The binder covered a surface of a bacterial PqqD family protein made of strands, their connecting loops and the side of a helix, with exposed hydrophobic side chains lying among charged ones. It was an antibody Fv, numbered here sequentially along each chain rather than by an antibody scheme. All structures and binding effects came from computer modelling, not measurement.

Target: MATPPIDFYSSEALQFKFSNKIMFRELDEESVLLNLNDESYYALNATGTFLWKELVRNQSLANAFVSFKKHYQVETEQAKLDFTELVQRLIDKKFGEIESMAVSGG

Starting antibody: VH: EVQLVESGGGLVQPGGSLRLSCAASGFTHDVYVDHWVRQAPGKGLEWVASITSYNGYTYYADSVKGRFTISADTSKNTAYLQMNSLRAEDTAVYYCAREILYLVGNIDKYEEYWGQGTLVTVSS VL: DIQMTQSPSSLSASVGDRVTITCRASQSKFTALAWYQQKPGKAPKLLIYSVSKLQSGVPSRFSGSRSGTDFTLTISSLQPEDFATYYCQQSNVLRSIWTFGQGTKVEIK

Modelled complex:
Amino acid sequence: MATPPIDFYSSEALQFKFSNKIMFRELDEESVLLNLNDESYYALNATGTFLWKELVRNQSLANAFVSFKKHYQVETEQAKLDFTELVQRLIDKKFGEIESMAVSGG
Amino acid sequence: EVQLVESGGGLVQPGGSLRLSCAASGFTHDVYVDHWVRQAPGKGLEWVASITSYNGYTYYADSVKGRFTISADTSKNTAYLQMNSLRAEDTAVYYCAREILYLVGNIDKYEEYWGQGTLVTVSS
Amino acid sequence: DIQMTQSPSSLSASVGDRVTITCRASQSKFTALAWYQQKPGKAPKLLIYSVSKLQSGVPSRFSGSRSGTDFTLTISSLQPEDFATYYCQQSNVLRSIWTFGQGTKVEIK
Repeated sequence: MATPPIDFYSSEALQFKFSNKIMFRELDEESVLLNLNDESYYALNATGTFLWKELVRNQSLANAFVSFKKHYQVETEQAKLDFTELVQRLIDKKFGEIESMAVSGG
Repeated sequence: EVQLVESGGGLVQPGGSLRLSCAASGFTHDVYVDHWVRQAPGKGLEWVASITSYNGYTYYADSVKGRFTISADTSKNTAYLQMNSLRAEDTAVYYCAREILYLVGNIDKYEEYWGQGTLVTVSS
Repeated sequence: DIQMTQSPSSLSASVGDRVTITCRASQSKFTALAWYQQKPGKAPKLLIYSVSKLQSGVPSRFSGSRSGTDFTLTISSLQPEDFATYYCQQSNVLRSIWTFGQGTKVEIK
């Protein structure tokens, strides 16, 4: 299935839904994602580590992007490209997927 | 309160067998690794074996491979170390340790627990 | 073969001294390094995990660092309760295998 385009303008439109049984282990300035079901893994550099943590903390893709751009202080269009590339890599490696955010009545 | 308690140590002759238990209580985590680590008198720590809770895979140090078997009974929350063909150099205090594996929502947390140890003496 | 070289094997120091213990690993990729303190008759106590992260309840005078495959435990100002044996431990995060260094005994001068 093709990944839907990231909506950078609506803070409540899209979220990153994490796959089950993904372990994150920080090794210093880098980290590893491990899928405990099949022991597949993906190494994250410092930028990828920061993004992963922001995806965990925010779950809103737009809010995670705001934090990502603010931290690296890069031009907005370059930040969108970098953010999109990193998120797409996580999806390709089966660590999660983009989905519409659920509306809560609570 | 979480606790690990080793048992089954004692005196055994060379060539004999012994089974150690590591009973876990108070744990609510279902994703973890249980380890056995030994320490000969006056010597350093030596990792012996491990078993994962999520897929049951086992790993062994070369010094014990083929002689020791780690296993677990999840219904009793207990790990075991079956030690066969024991040698004098297997004399040690045997510790069990549990390494908690946190999933995505606990990304900056690491927990590891140790038992008090049980003495195995291999002597004629 | 996993190779861990811990040095020194022992050292003597006074209260207030800065103490440095070094561990060299044969491989640093996908490995986490931990430091443990052990007192006679007790189980090892985890001080540092993931190279430099301080375990809860451990005093801030303990710190860990890395340069390439060389890993260092530093005690910035030695206290009386710090006289113990220290071990580094390499953990392969892709497999559940631990390897300990040979230990460093820290004794009072």

Binder residues are marked heavy-chain or light-chain, and unmarked residues belong to the target. Each variant was built on the running best and compared with it.

Heavy-chain Y59L/V104I/D108G was predicted to impair binding. In CDR-H3, heavy-chain I104 kept the valine's contacts with F18 and W52 and reached V56, but lacked its backbone hydrogen bond to I22. Heavy-chain G108 gave up a salt bridge to R57, and heavy-chain L59 lost a marginal contact with E39. Either lost bond could have contributed.

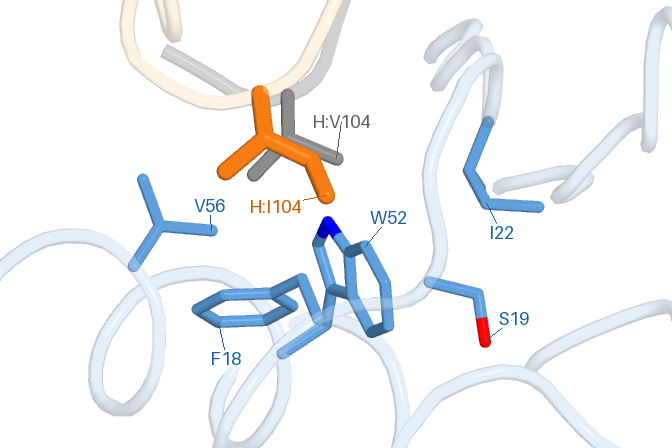
Heavy-chain V104I near F18, I22, W52 and V56, with the old side chain gray, the new one orange and target residues blue. Only one of the repeated predictions is pictured each time, with dashes for its possible hydrogen bonds; the text goes by what most predictions agree on, which may be fewer bonds.

With heavy-chain I107Y, the modelled interaction got weaker. The isoleucine had rested against F24, K53 and V56, where strand meets helix, whereas the tyrosine made no lasting contact. Its ring was probably too large for that spot.

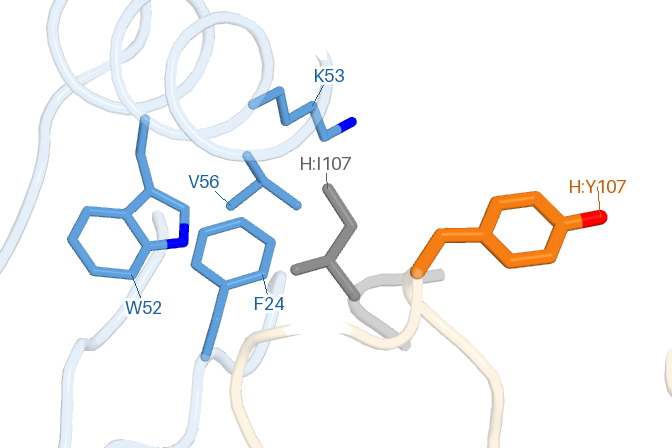
Heavy-chain I107Y beside F24, W52, K53 and V56.

Light-chain S91L was favored by the calculation and became the running best. Serine and leucine both only grazed R25 from CDR-L3, so direct contact did not explain the gain. Elsewhere, heavy-chain Y57 formed a hydrogen bond to E39 and light-chain A32 met L27, hinting at a shift in how the antibody sat.

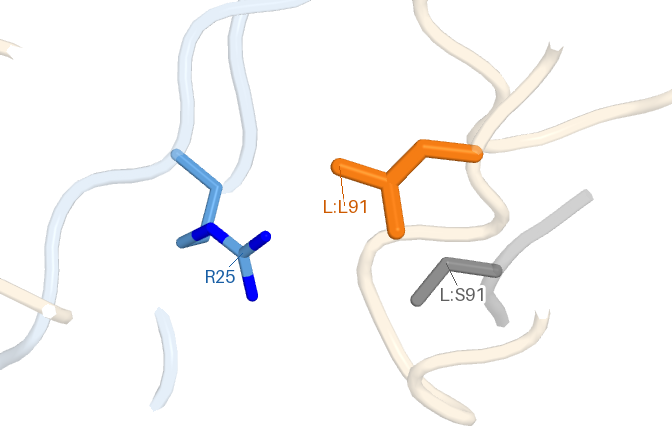
Light-chain S91L next to R25.

Heavy-chain Y54Q/E99S with light-chain S50D was predicted to diminish binding sharply. The original residues had supplied, respectively, packing against L36, a salt bridge to R25 and a hydrogen bond to the E26 backbone. The variant could not be placed reliably on the target, so its contacts and the cause of the drop remained uncertain.

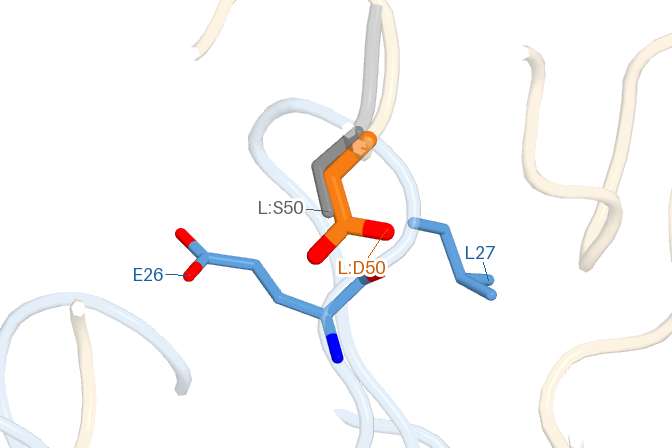
Light-chain S50D near E26 and L27, with the variant laid onto the earlier design's pose.

Light-chain F30Y/V51A/L91S left predicted binding about the same and was not kept. Light-chain Y30 lay against V32 and Y41 as the phenylalanine had, and light-chain A51 still reached D28. Restoring light-chain S91 brought no evident net cost in this company, so the leucine's benefit may have depended on context.

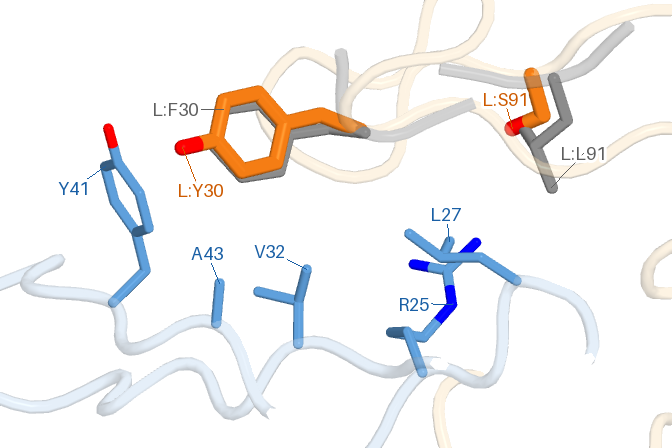
Light-chain F30Y and L91S with R25, L27, V32, Y41 and A43.

The calculation disfavored heavy-chain I107L with light-chain A32L/V51A. Heavy-chain L107 held F24, K53 and V56 but missed R57, which the isoleucine reached in the running best. Light-chain L32 still met L27, while light-chain A51 came away from D28. The salt bridge to R57 and hydrogen bonds to E39 and the E26 backbone also disappeared, suggesting a broadly poorer fit.

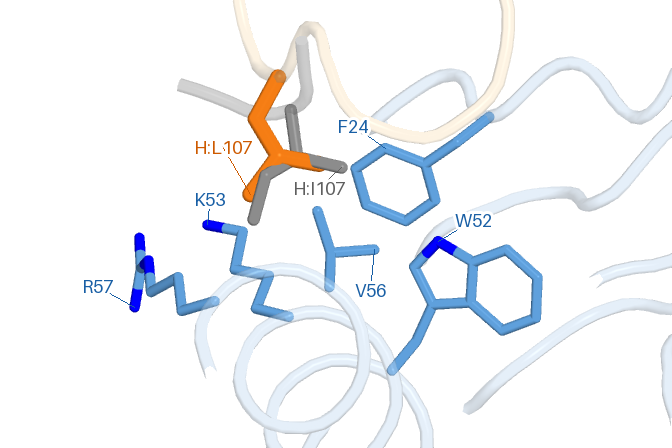
Heavy-chain I107L among F24, W52, K53, V56 and R57.

Heavy-chain Y102P made little difference to the modelled interaction. Where tyrosine had only brushed M23 and F24, proline nestled against M23 and R25, and its backbone hydrogen-bonded to F24. Heavy-chain D30 also paired with K21. Proline restricts the backbone and may have suited a loop running along a strand, but the added contacts brought no clear gain, and it was not carried forward.

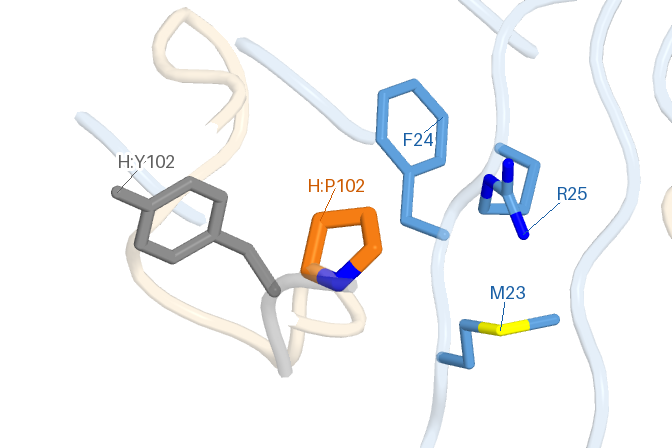
Heavy-chain Y102P alongside M23, F24 and R25.

Heavy-chain L103V with light-chain F30L/L94F was predicted to impair binding severely. The shorter heavy-chain V103 lost its hold on K21 and M23. Light-chain L30 left V32 and Y41 for L27, although light-chain F94 stayed against Y41. Heavy-chain V104 also came off W52. New hydrogen bonds to D28 apparently could not offset so much disturbed hydrophobic packing.

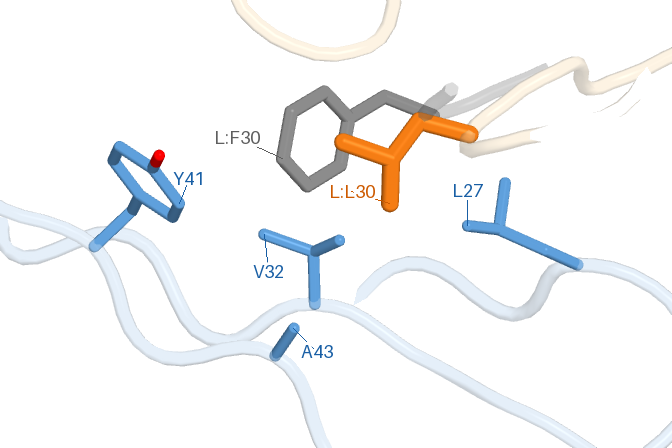
Light-chain F30L with L27, V32, Y41 and A43.

Light-chain S50D alone weakened the modelled interaction. This CDR-L2 residue traded its hydrogen bond to the E26 backbone for a salt bridge to R25, while contacts with E39, R57 and L27 were lost elsewhere. A carboxylate near the acidic E26 and D28 may have pushed the antibody out of position despite finding a partner.

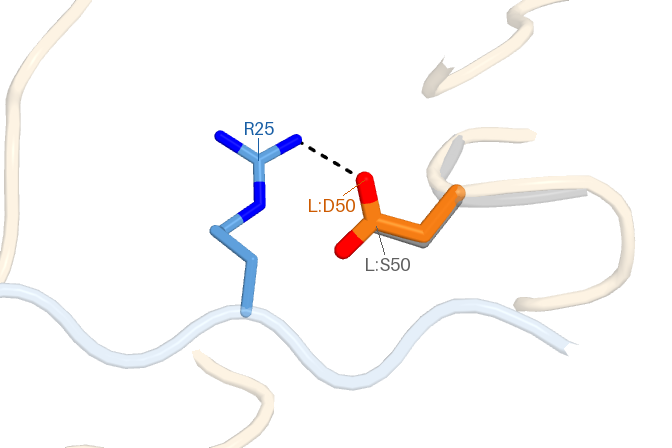
Light-chain S50D near R25, with the old binder laid onto the new pose.

Light-chain A32R was strongly disfavored by the calculation. The small CDR-L1 alanine had fitted against L27, whereas arginine brought a positive charge close to R25. Heavy-chain V104 lost its backbone bond to I22, and light-chain R66 its salt bridge to D28. Repulsion and bulk together probably disturbed the wider interface.

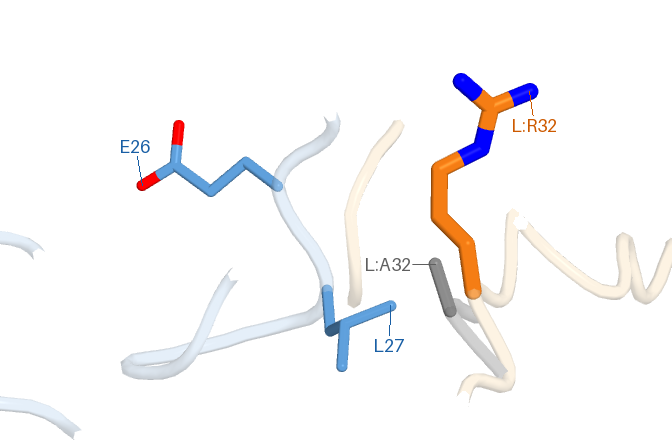
Light-chain A32R beside E26 and L27.

For heavy-chain I107S/D108N with light-chain L94Q, the modelled interaction got much weaker. Heavy-chain S107 abandoned the whole patch of F24, K53, V56 and R57, and neutral heavy-chain N108 lost the salt bridge to R57. Light-chain Q94 stayed against Y41 and added a hydrogen bond to it, so the loss of grip on the helix was the likelier cause.

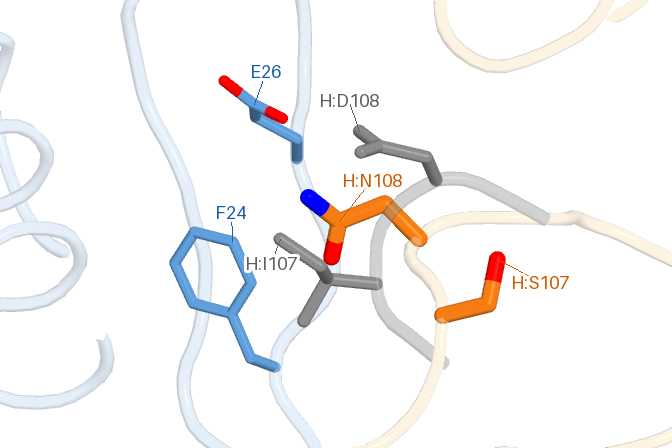
Heavy-chain I107S and D108N near F24 and E26, with the old binder laid onto the new pose.

Heavy-chain Y57K/Y102P with light-chain V51A was predicted to boost binding, and all three substitutions entered the running best. In CDR-H2, heavy-chain K57 replaced a hydrogen bond to E39 with a salt bridge. Heavy-chain P102 again engaged M23, R25 and the F24 backbone, and light-chain A51 stayed against D28. Since proline alone had changed little, the new charge pair was a plausible contributor, though it was never isolated.

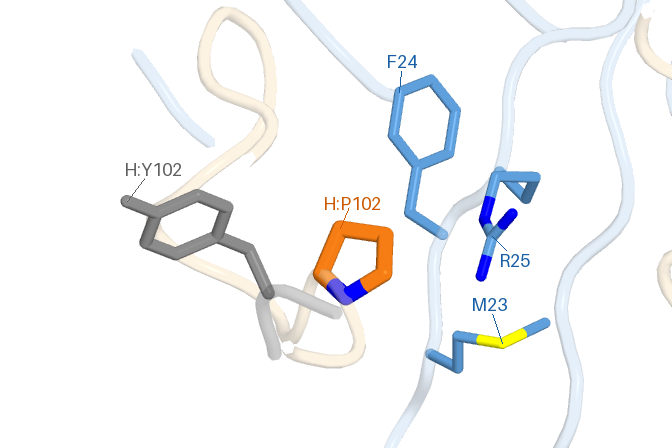
Heavy-chain Y102P against M23, F24 and R25.

Heavy-chain V104K with light-chain A51S/V93I was predicted to diminish binding. Heavy-chain K104 preserved the contacts with F18, W52 and the I22 backbone, light-chain I93 kept R25, L27 and V32, and light-chain S51 loosened from D28. These small changes explained little, though placing a charge among aromatic rings may have been costly.

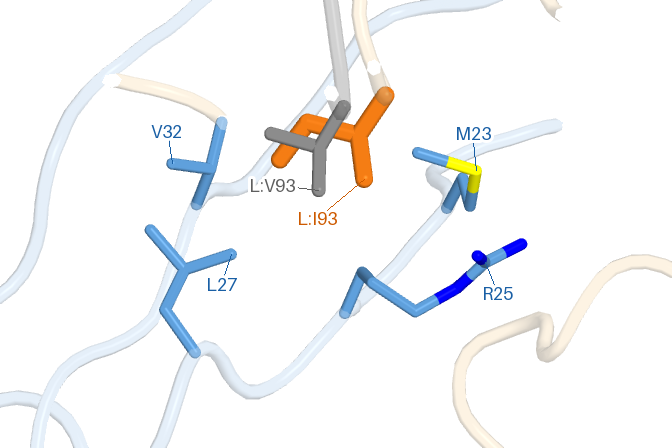
Light-chain V93I with M23, R25, L27 and V32.

Light-chain F30Y by itself was essentially neutral in the calculation and was not adopted. Either ring lay against V32 and Y41, so the hydroxyl seemed merely tolerated. The salt bridge from heavy-chain D30 to K21 vanished without an evident penalty.

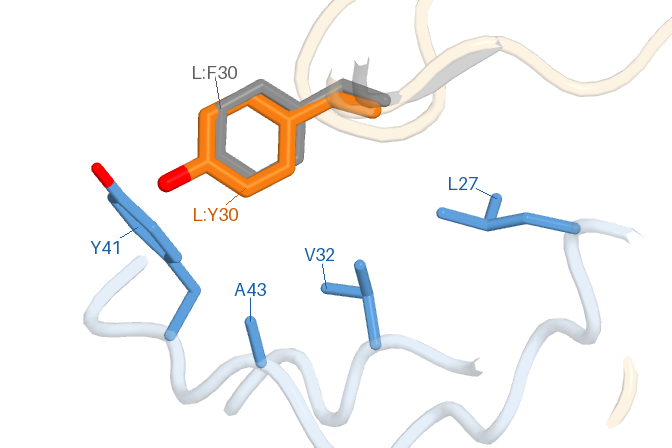
Light-chain F30Y near L27, V32, Y41 and A43.

Heavy-chain P102Y/I107L/Y110K was predicted to impair binding. Heavy-chain Y102 kept the backbone bond to F24 but lost the packing on M23 and R25, and heavy-chain L107 again fell short of R57. Heavy-chain K110 made no stable contact where tyrosine had skimmed R25, perhaps because like charges repel. Heavy-chain V104 also let go of W52 and the I22 backbone.

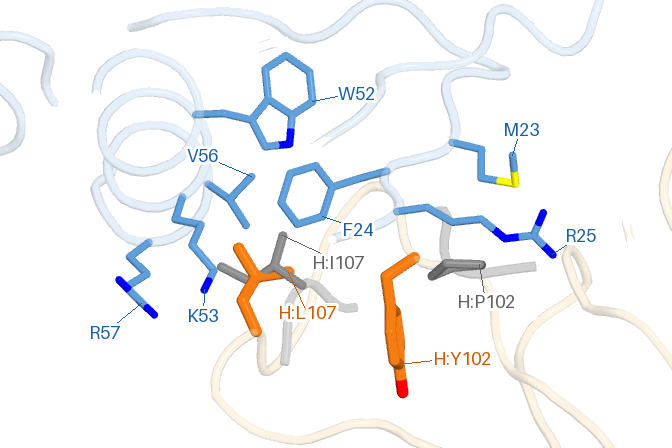
Heavy-chain I107L and P102Y with M23, F24, R25, W52, K53, V56 and R57.

Heavy-chain Y110E with light-chain F30Y/T31Q was predicted to improve binding and became the running best. Heavy-chain E110 turned a glancing contact with R25 into a salt bridge, joining heavy-chain E99 on that arginine. Light-chain Y30 kept V32 and Y41, and light-chain Q31, like the threonine, scarcely reached L27. The glutamate was the most likely source of the gain, although it was not tested alone.

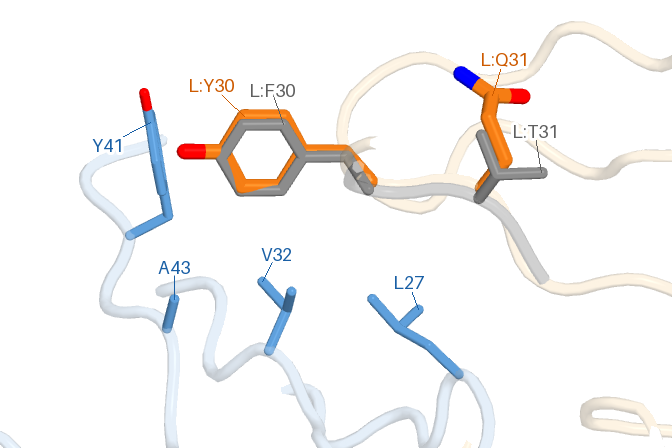
Light-chain F30Y and T31Q near L27, V32, Y41 and A43.

That variant was the best overall, carrying heavy-chain Y57K/Y102P/Y110E and light-chain F30Y/T31Q/V51A/S91L. Its predicted binding was far stronger than that of the starting antibody, and its interface was modelled with confidence.

Final antibody: VH: EVQLVESGGGLVQPGGSLRLSCAASGFTHDVYVDHWVRQAPGKGLEWVASITSYNGKTYYADSVKGRFTISADTSKNTAYLQMNSLRAEDTAVYYCAREILPLVGNIDKEEEYWGQGTLVTVSS VL: DIQMTQSPSSLSASVGDRVTITCRASQSKYQALAWYQQKPGKAPKLLIYSASKLQSGVPSRFSGSRSGTDFTLTISSLQPEDFATYYCQQLNVLRSIWTFGQGTKVEIK

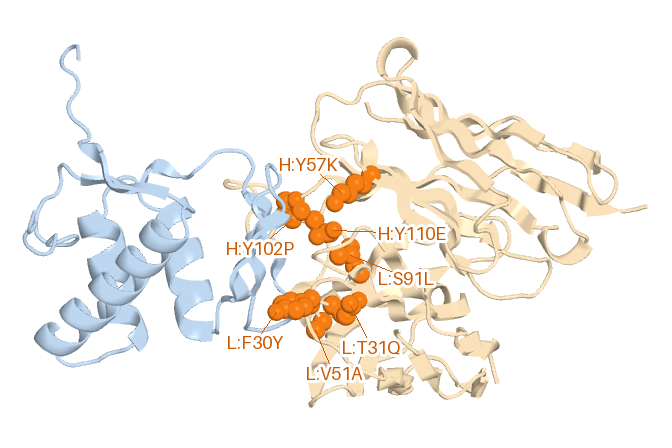
The whole final complex, with the target pale blue, the binder pale orange and side chains that differ from the start as orange spheres.

Against this target, the predictions favored a CDR-H3 that followed the strand and gripped the helix. Heavy-chain P102 and V104 made backbone bonds to F24 and I22, with the valine also against F18 and W52. Heavy-chain I107 filled the patch at F24, K53, V56 and R57, and heavy-chain D108 paired with K53 and R57. Around that core, the favored designs matched charges, with heavy-chain E99 and E110 at R25, heavy-chain K57 at E39 and light-chain R66 at D28 and E30. They also kept an aromatic ring at light-chain 30 for V32 and Y41, a small alanine at light-chain 32 and serine at light-chain 50 for the E26 backbone.

The calculations argued against positive charge near R25, aspartate at light-chain 50 and every replacement tried for heavy-chain I107. Variants that replaced heavy-chain V104 or removed the charge of heavy-chain D108 were also disfavored, though always alongside other substitutions. A new hydrogen bond or salt bridge was not enough for a predicted gain when the surrounding fit deteriorated.